Designing a minibinder for a putative tRNA methyltransferase

The target is a putative tRNA (cytidine(34)-2'-O)-methyltransferase from the PVC group.

Target sequence: MNVSLVLVHPEIPHNTGAIGRVCVALDMRLHLIQPLGFNLRDRHLRRAGLDYWEHLDLTLHRSWEQFLETEQPSALCMVSSKGTRSCYDYHFKPGTHIVLGSESGGFPEPLYTTYAGQLVNIPMPGPHARCLNLATAAAIVAYEAFRQLARPNNLEESTA

Starting binder sequence: NDKREFDRRYNKTLRKMLYLLDLLEELEDFFEKKGDKEGAKIVRKIVEELDKAMEKFEELFLRQ

Predicted complex (target, then binder):
């Protein structure tokens, strides 16, 4: 389905590992934008999914600018609680890159400004809602993209 | 476009090295579960040497 996940400055190896498993499950590429809060050699990262590393298409980038230059994404879905558009209303296309920020701070400020029109939230109607875990957020949006692209709305028949 | 080509080659190699670490750690666990302490110790030394080599490999990425 040609959808990718991008983590900007991820900090917690367990979350990145869990997202890697989601990427393998959905056949999505994973991009990591430095700096990382951990080493890729960290055993805890690899231990999160012992059987998926063989199949994970992981790419490390020095910066957001280098990522854009190299990958030339056709669409960016910037996942943020600051977005007013629900991920359930976003129209995913082949070539879409789903972008998530760091666990502690979200995106660097310039990205909020530059991509204001591409911010997408995950609805959290609970009265005590707080930030979702990064891997949880990534999975929700990645699977909504899968729901749309694997089962186009103009074909009501869903499986076969 | 030597930078894009280097990055492509670097990332391809990095993925293979990370997978190799994972396989070696599985092999270490295999020996540990069998109670084969000598086998586990040999594998652990191999993991340590690979980790050092990967640190050196990272220097290539940092030079860019």
């Amino acid at each position: 389905m040609n959808v990718s996940l991008v983590l900007v400055h991820p900090e917690i190896p367990h979350n990145t590992g869990a997202i890697g498993r989601v990427c393998v499950a959905l056949d999505m590429r994973l991009h990591l934008i430095q700096p990382l809060g951990f080493n890729l050699r960290d055993r805890h990262l690899r231990r999160a999914g012992l059987d998926y590393w063989e199949h994970l298409d992981l790419t490390l980038h020095r910066s957001w600018e280098q990522f854009l230059e190299t990958e030339q994404p056709s669409a960016l879905c910037m996942v943020s609680s600051k977005g007013t558009r629900s991920c359930y209303d976003y129209h995913f296309k082949p070539g879409t890159h789903i972008v998530l920020g760091s666990e502690s701070g979200g995106f660097p400020e310039p990205l909020y400004t530059t991509y204001a029109g591409q911010l997408v939230n995950i609805p959290m109607p609970g009265p005590h809602a707080r930030c979702l875990n990064l891997a949880t957020a990534a999975a929700i949006v990645a699977y909504e993209a899968f729901r749309q692209l694997a089962r186009p709305n103009n074909l009501e028949e869903s499986t076969a | 476009n030597d930078k894009r080509e280097f990055d492509r080659r670097y990332n391809k190699t990095l993925r293979k090295m990370l997978y190799l670490l994972d396989l070696l750690e599985e092999l270490e666990d295999f020996f540990e579960k069998k109670g084969d302490k000598e086998g586990a110790k040999i594998v652990r030394k191999i993991v340590e040497e690979l980790d050092k080599a990967m640190e050196k490999f990272e220097e290539l990425f940092l030079r860019q």

All structures and outcomes here are computed predictions, untested by experiment.

What is Tyr19→Phe/Asp51→Trp/Met54→Glu likely to do to binding? In the starting binder, the first baseline, Tyr19 on helix 1 touches target Trp53 and hydrogen-bonds to Glu54. On helix 2, Asp51 forms a salt bridge with target Arg41, and Met54 rests against it.

Result: Likely diminish it. The variant cannot be placed reliably on the target. Losing a hydroxyl, a charge pair and a nonpolar contact could each contribute.

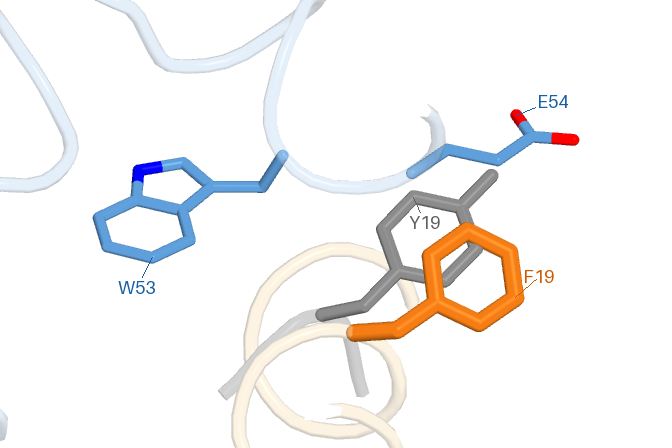
Tyr19→Phe beside target Trp53 and Glu54, with the old side chain gray, the new one orange and target residues blue. Throughout, dashed lines are the polar contacts of just the one model drawn; some don't hold up in repeat predictions, and the text doesn't count them.

Is Leu14→Tyr predicted to improve on the baseline? Leu14, on helix 1, lies against target Leu40.

Result: Yes, an improvement, and it becomes the baseline. Tyr14 reaches both Leu40 and Leu60 of the target. The larger ring probably covers more nonpolar surface, outweighing a few contacts lost nearby.

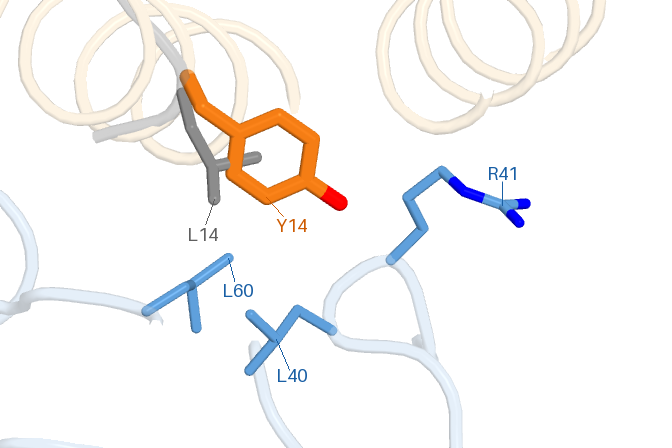
Leu14→Tyr with target Leu40, Arg41 and Leu60.

Would you expect Asp7→Lys/Glu26→Leu/Asp29→Leu to loosen the binder's hold? Along helix 1, Asp7 pairs with target Arg62, Glu26 has no lasting partner, and Asp29 grazes target Arg43.

Result: Yes, the predicted hold loosens greatly, and no dependable binding position emerges. Lysine may repel Arg62, though removing two more acids from a binder facing many arginines could also matter.

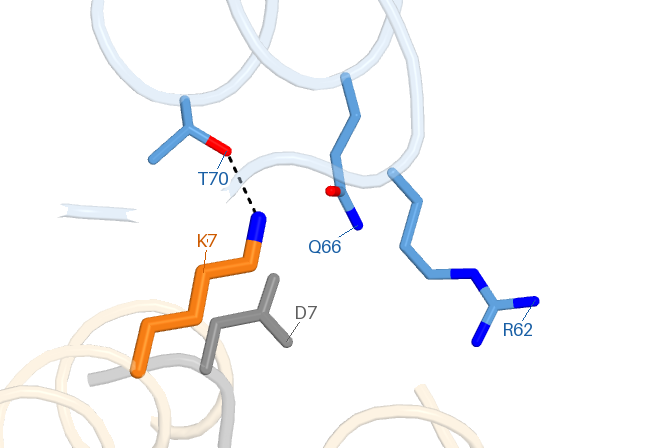
Asp7→Lys with target Arg62, Gln66 and Thr70.

Would Leu18→Ile/Leu21→Phe/Glu26→Asp/Glu58→Phe be a step backward? On helix 1, Leu18 touches target Leu40 and Trp53, Leu21 touches Arg41, and Glu26 is free. Glu58, on helix 2, forms a salt bridge with target Arg41.

Result: Yes, predicted binding worsens sharply, leaving the complex uncertain. Reshaping two nonpolar contacts while removing a salt bridge may spoil the fit, but their effects cannot be separated.

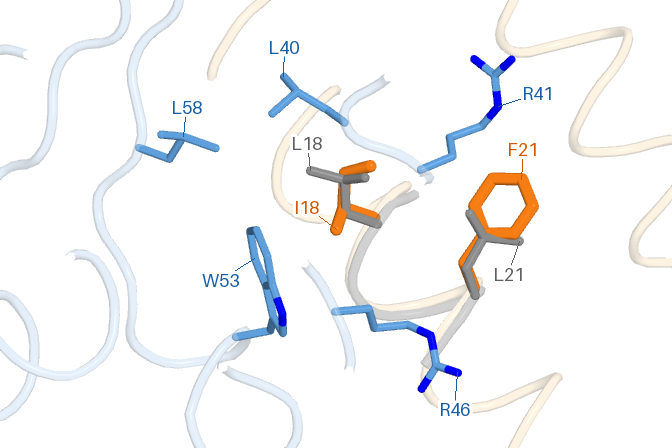
Leu18→Ile/Leu21→Phe with target Leu40, Arg41, Arg46, Trp53 and Leu58.

Is Asp22→Met/Glu25→Asp/Val47→Ile/Glu55→Gln something I'd regret ordering? On helix 1, Asp22 touches target Arg46 and Trp53, and Glu25 pairs with Arg46. On helix 2, Val47 has no regular partner and Glu55 leans on target Arg41.

Result: No, predicted binding improves, and all four changes enter the baseline. Met22 adds target Leu50 to its contacts, Asp25 keeps the salt bridge, Ile47 brushes Arg46, and Gln55 stays against Arg41. Methionine plausibly suits the Leu50 and Trp53 patch better than a charge does, although it is not tested alone.

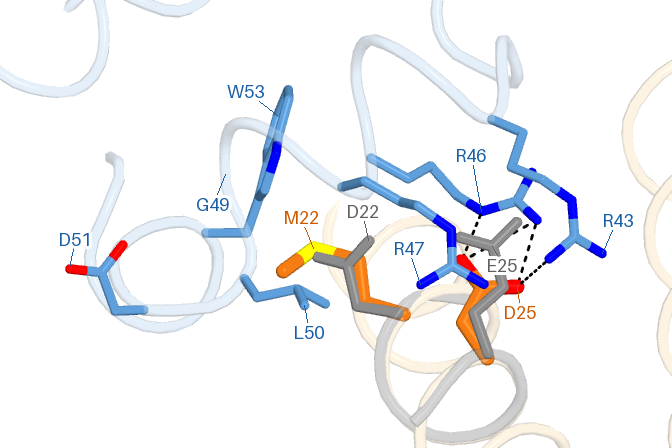
Asp22→Met/Glu25→Asp with target Arg43, Arg46, Arg47, Leu50 and Trp53.

How is Phe61→Leu likely to affect binding? Near the end of helix 2, Phe61 lies against target Leu60 and Arg62, and its backbone hydrogen-bonds to Arg62.

Result: Likely diminish it, so Phe61 stays. Leu61 touches only target Leu60, and binder Asp7 also loses its salt bridge to Arg62. The ring may hold that arginine in place.

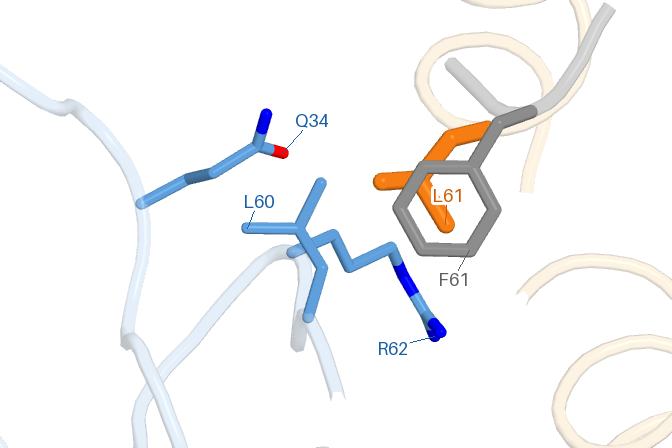
Phe61→Leu with target Gln34, Leu60 and Arg62.

Is the Asp25→Pro variant predicted to beat the baseline? Asp25, within helix 1, forms a salt bridge with target Arg46.

Result: No, it is a step backward. Pro25 makes no lasting target contact. Proline removes the charge and, lacking a backbone amide hydrogen, probably disturbs the helix too.

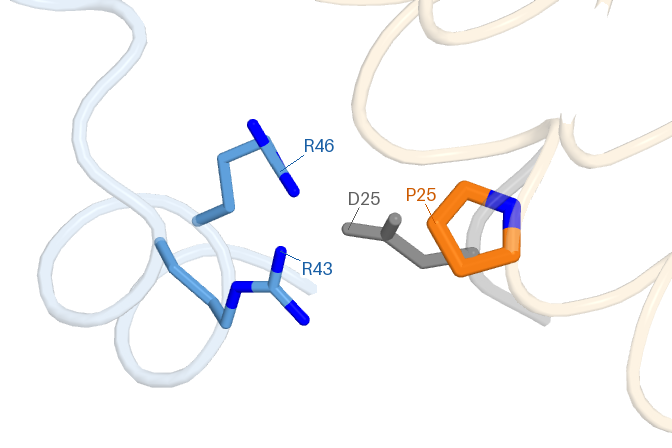
Asp25→Pro with target Arg43 and Arg46.

Would you expect Arg4→Gln/Asp7→Ile/Leu18→Glu/Asp51→Arg to loosen the hold? Binder Arg4 hydrogen-bonds to the backbone of target Thr70, and Leu18 touches Leu40 and Trp53. Binder Asp7 and Asp51 pair with target Arg62 and Arg41, respectively.

Result: Yes, the modelled hold is far looser, with no trustworthy placement. Possible causes include an acid on a nonpolar patch, two missing acidic partners, and a new arginine facing Arg41.

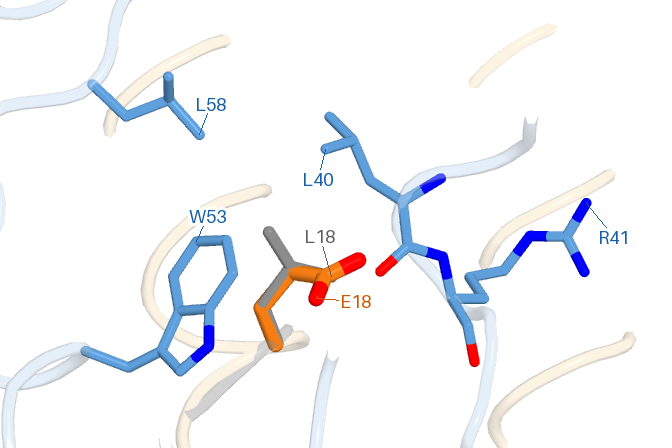
Leu18→Glu, overlaid on the baseline's pose, with target Leu40, Arg41, Trp53 and Leu58.

Would Ile46→Met set this binder back? Ile46, on helix 2, makes no sustained contact with the target.

Result: No, the prediction is more like standing still, and the baseline is kept. Met46 is also off the interface, which probably explains why this nonpolar swap matters little.

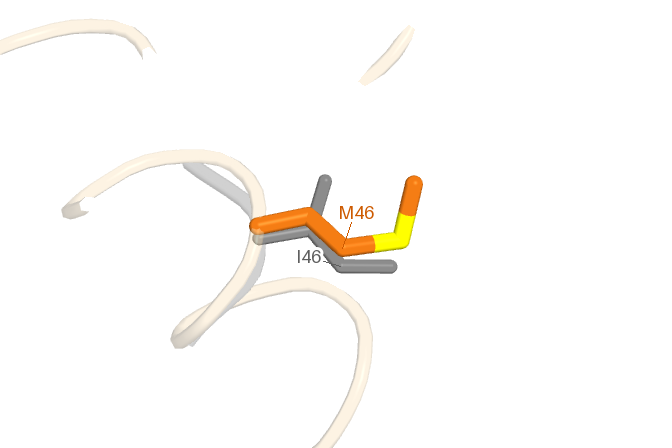
Ile46→Met, with no target residue near enough to draw.

Would I regret ordering Leu18→Phe? Leu18, midway along helix 1, sits against target Leu40 and Trp53.

Result: Probably; predicted binding gets worse. Phe18 keeps both contacts and adds target Arg46, so the contacts do not explain the loss. A rigid ring may fit this space poorly.

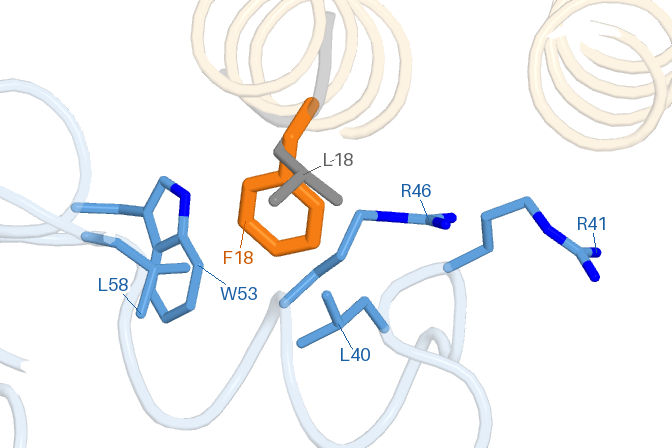
Leu18→Phe with target Leu40, Arg41, Arg46, Trp53 and Leu58.

What is Asn11→Asp/Leu21→Trp/Asp25→Leu likely to do to binding? On helix 1, Asn11 touches target Thr59 and hydrogen-bonds to the Leu60 backbone. Binder Leu21 touches target Arg41 and Arg46, and Asp25 pairs with Arg46.

Result: Likely diminish it greatly; the model finds no convincing complex. Aspartate cannot donate a hydrogen bond as asparagine can, tryptophan adds bulk, and leucine cannot form the salt bridge. Any of these could contribute.

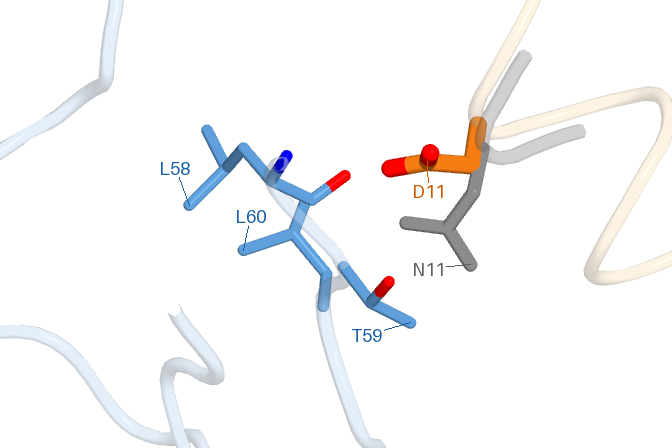
Asn11→Asp with target Leu58, Thr59 and Leu60.

Is Leu21→Met a predicted improvement on the baseline? Binder Leu21 lies against target Arg41 and Arg46.

Result: No, roughly equal, so Leu21 remains. Met21 keeps only the Arg46 contact. A similarly sized nonpolar side chain seems to serve about as well.

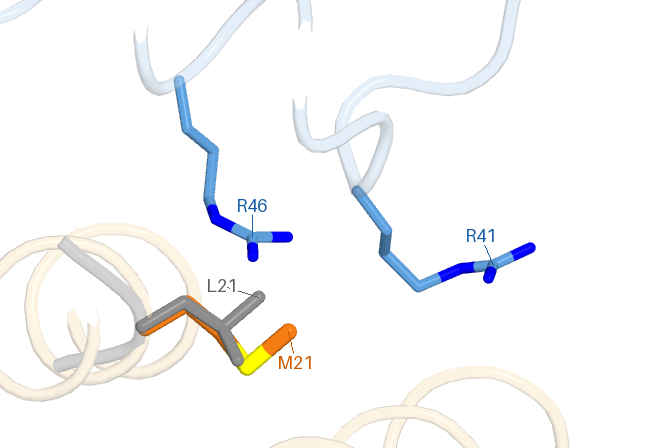
Leu21→Met with target Arg41 and Arg46.

Would you expect Met54→Asp to loosen the hold? Met54, on helix 2, rests against target Arg41.

Result: Yes, it loosens greatly in the prediction. Asp54 only skims target Leu40 and Arg41, though binder Phe61 gains contact with target His61. Despite the nearby positive charge, this position apparently needs nonpolar bulk. That also fits the earlier loss with Glu54 among the changes.

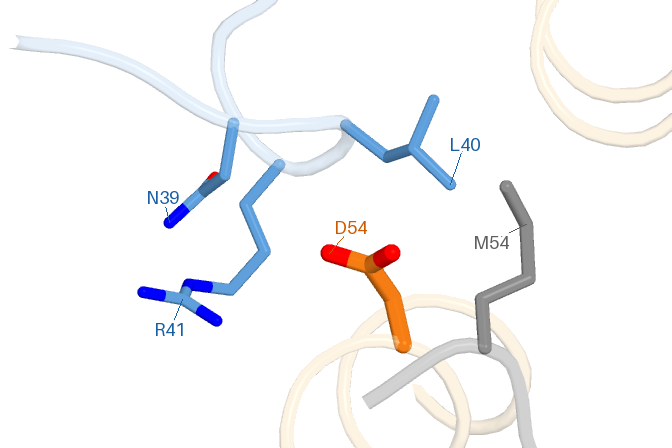
Met54→Asp with target Asn39, Leu40 and Arg41.

Would Leu18→Met/Glu26→Asp/Leu62→Asn be a step backward? Binder Leu18 touches target Leu40 and Trp53, Glu26 has no settled partner, and Leu62, on helix 2, just reaches target Gln34.

Result: No, a predicted step forward, and all three join the baseline. Met18 adds target Arg41 to its contacts, Asp26 meets Leu50, and Asn62 hydrogen-bonds to Gln34, while binder Tyr14 loses touch with Leu60. Flexible methionine may fit where phenylalanine does not, but the gain belongs to the set.

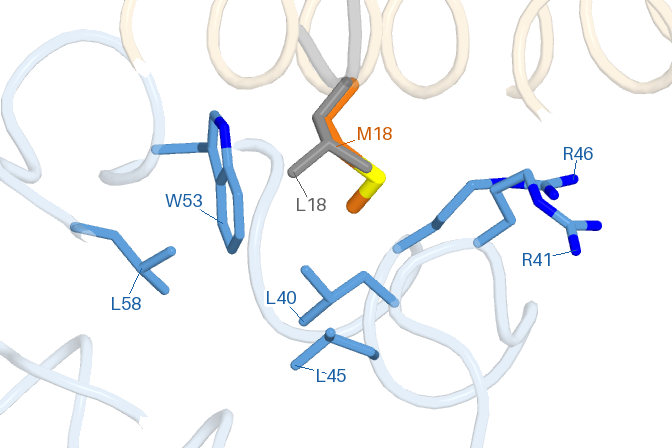
Leu18→Met with target Leu40, Arg41, Leu45, Arg46, Trp53 and Leu58.

Is Asn11→Ser/Arg15→Met/Gln64→Glu an order I'd regret? Binder Asn11 touches target Thr59 and bonds to the Leu60 backbone. Binder Arg15 pairs with target Asp57 and hydrogen-bonds to the Leu58 backbone, while the terminal Gln64 touches target Arg62.

Result: Probably; modelled binding gets worse, and the baseline stands. Ser11 preserves its contacts. Met15 touches target Trp53 and Leu58 but loses the salt bridge and the bond to Leu58, and Glu64 loses Arg62. Binder Arg4 and Asn62 lose hydrogen bonds too, while Asp7 gains one to target Gln66. Removing Arg15's polar links is a plausible cause, though not isolated.

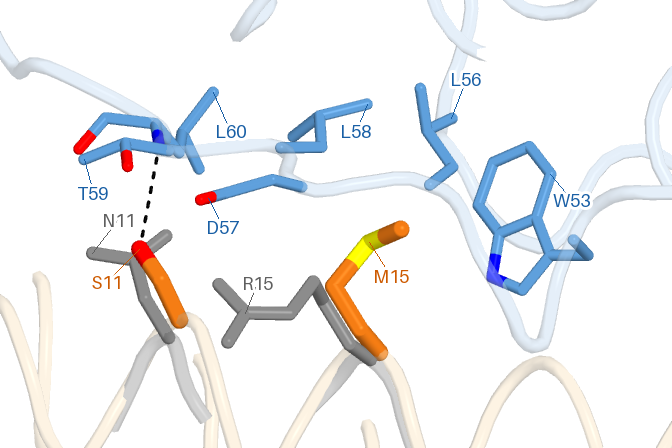
Arg15→Met/Asn11→Ser with target Trp53, Asp57, Leu58, Thr59 and Leu60.

What effect is Asp7→His/Leu21→Trp/Gln55→Glu likely to have? Binder Asp7 pairs with target Arg62, Leu21 touches Arg41 and Arg46, and Gln55 leans on Arg41.

Result: It likely diminishes binding, so none is kept. His7 trades the salt bridge for hydrogen bonds to target His61 and the Leu60 backbone. Trp21 shifts from target Arg46 to Asp42 while keeping Arg41, which Glu55 hardly reaches. The new contacts apparently fail to repay those lost.

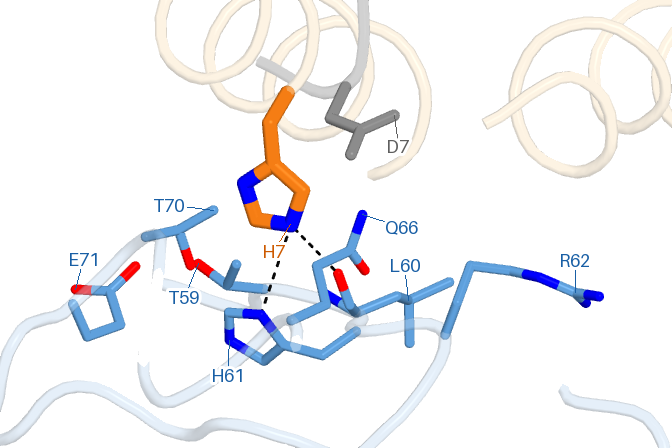
Asp7→His with target Leu60, His61, Arg62 and Thr70.

Is Arg4→Ile predicted to outperform the baseline? Arg4, at the start of helix 1, touches target Thr70 and hydrogen-bonds to its backbone.

Result: No, roughly equal, and Arg4 stays. Ile4 only brushes Thr70, while binder Asp7 gains a hydrogen bond to target Gln66. The original bond may be dispensable, or the new one may compensate.

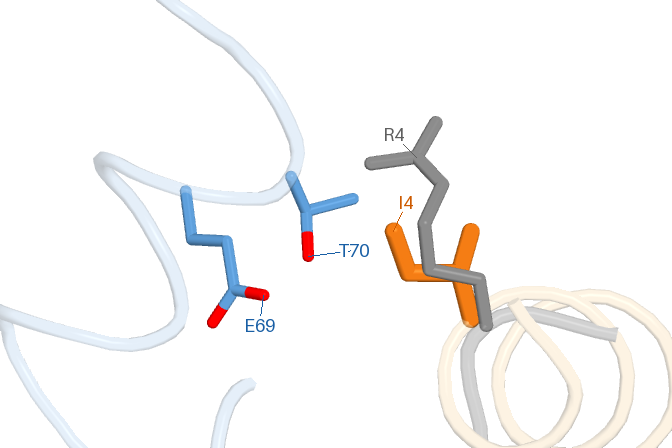
Arg4→Ile with target Glu69 and Thr70.

Would you expect Arg4→His/Asp7→Tyr/Asp26→Ser/Glu58→Asn to loosen the hold? Binder Arg4 bonds to target Thr70, Asp26 touches Leu50, and Asp7 and Glu58 pair with target Arg62 and Arg41, respectively.

Result: Yes, the predicted hold loosens, and the baseline is retained. His4 still touches target Thr70, Tyr7 meets Gln66, Ser26 grazes Leu50, and Asn58 leaves the interface. Losing two salt bridges probably outweighs a new one between binder Lys3 and target Glu69, though no change is tested alone.

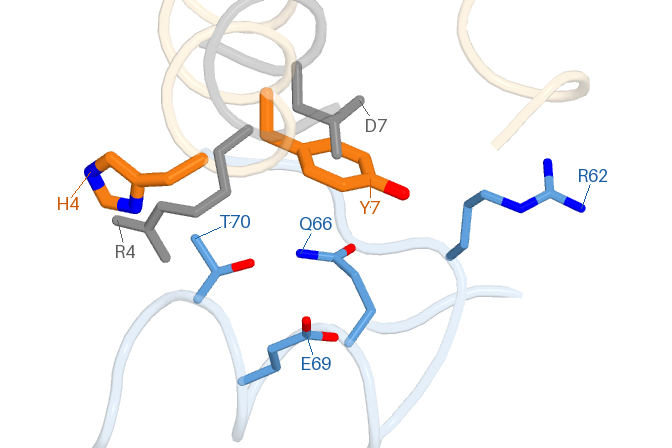
Asp7→Tyr/Arg4→His with target Arg62, Gln66, Glu69 and Thr70.

The best design overall carries Leu14→Tyr, Asp22→Met/Glu25→Asp/Val47→Ile/Glu55→Gln and Leu18→Met/Glu26→Asp/Leu62→Asn. It is predicted to bind far better than the starting binder, and its interface is modelled with confidence.

Final binder sequence: NDKREFDRRYNKTYRKMMYLLMLLDDLEDFFEKKGDKEGAKIVRKIIEELDKAMQKFEELFNRQ

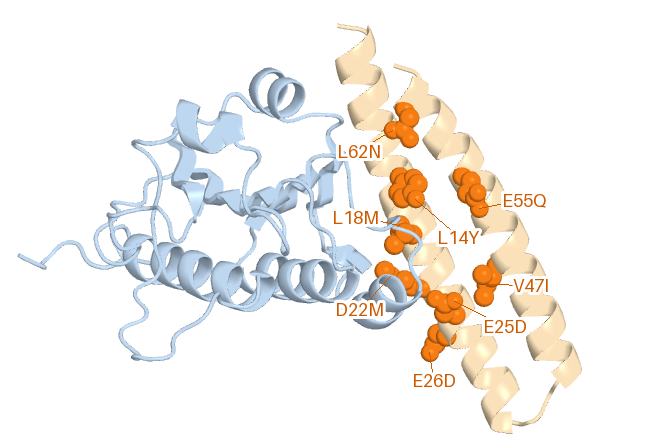
The final complex, with the target pale blue, the binder pale orange and side chains that differ from the start as orange spheres.

The predictions favor well-fitted, largely nonpolar side chains over target Leu40, Leu50 and Trp53: tyrosine at binder position 14 and, on evidence from combined changes, methionine at 18 and 22. They also favor Met54 against target Arg41 and the Phe61 ring against Leu60 and Arg62.

Around these, they favor binder acids facing target arginines: Asp7 with Arg62, Asp25 with Arg46, and Asp51 and Glu58 with Arg41. Binder Asn11 and Arg15 bond to the target strand from Asp57 to Leu60. Most of these polar positions are tested only in combination, so their individual worth is less certain.

Binder positions 4, 21 and 46 tolerate the single swaps tried. The predictions argue against aspartate at 54, phenylalanine at 18, leucine at 61, proline at 25, and combinations that strip acidic partners from the target's arginines.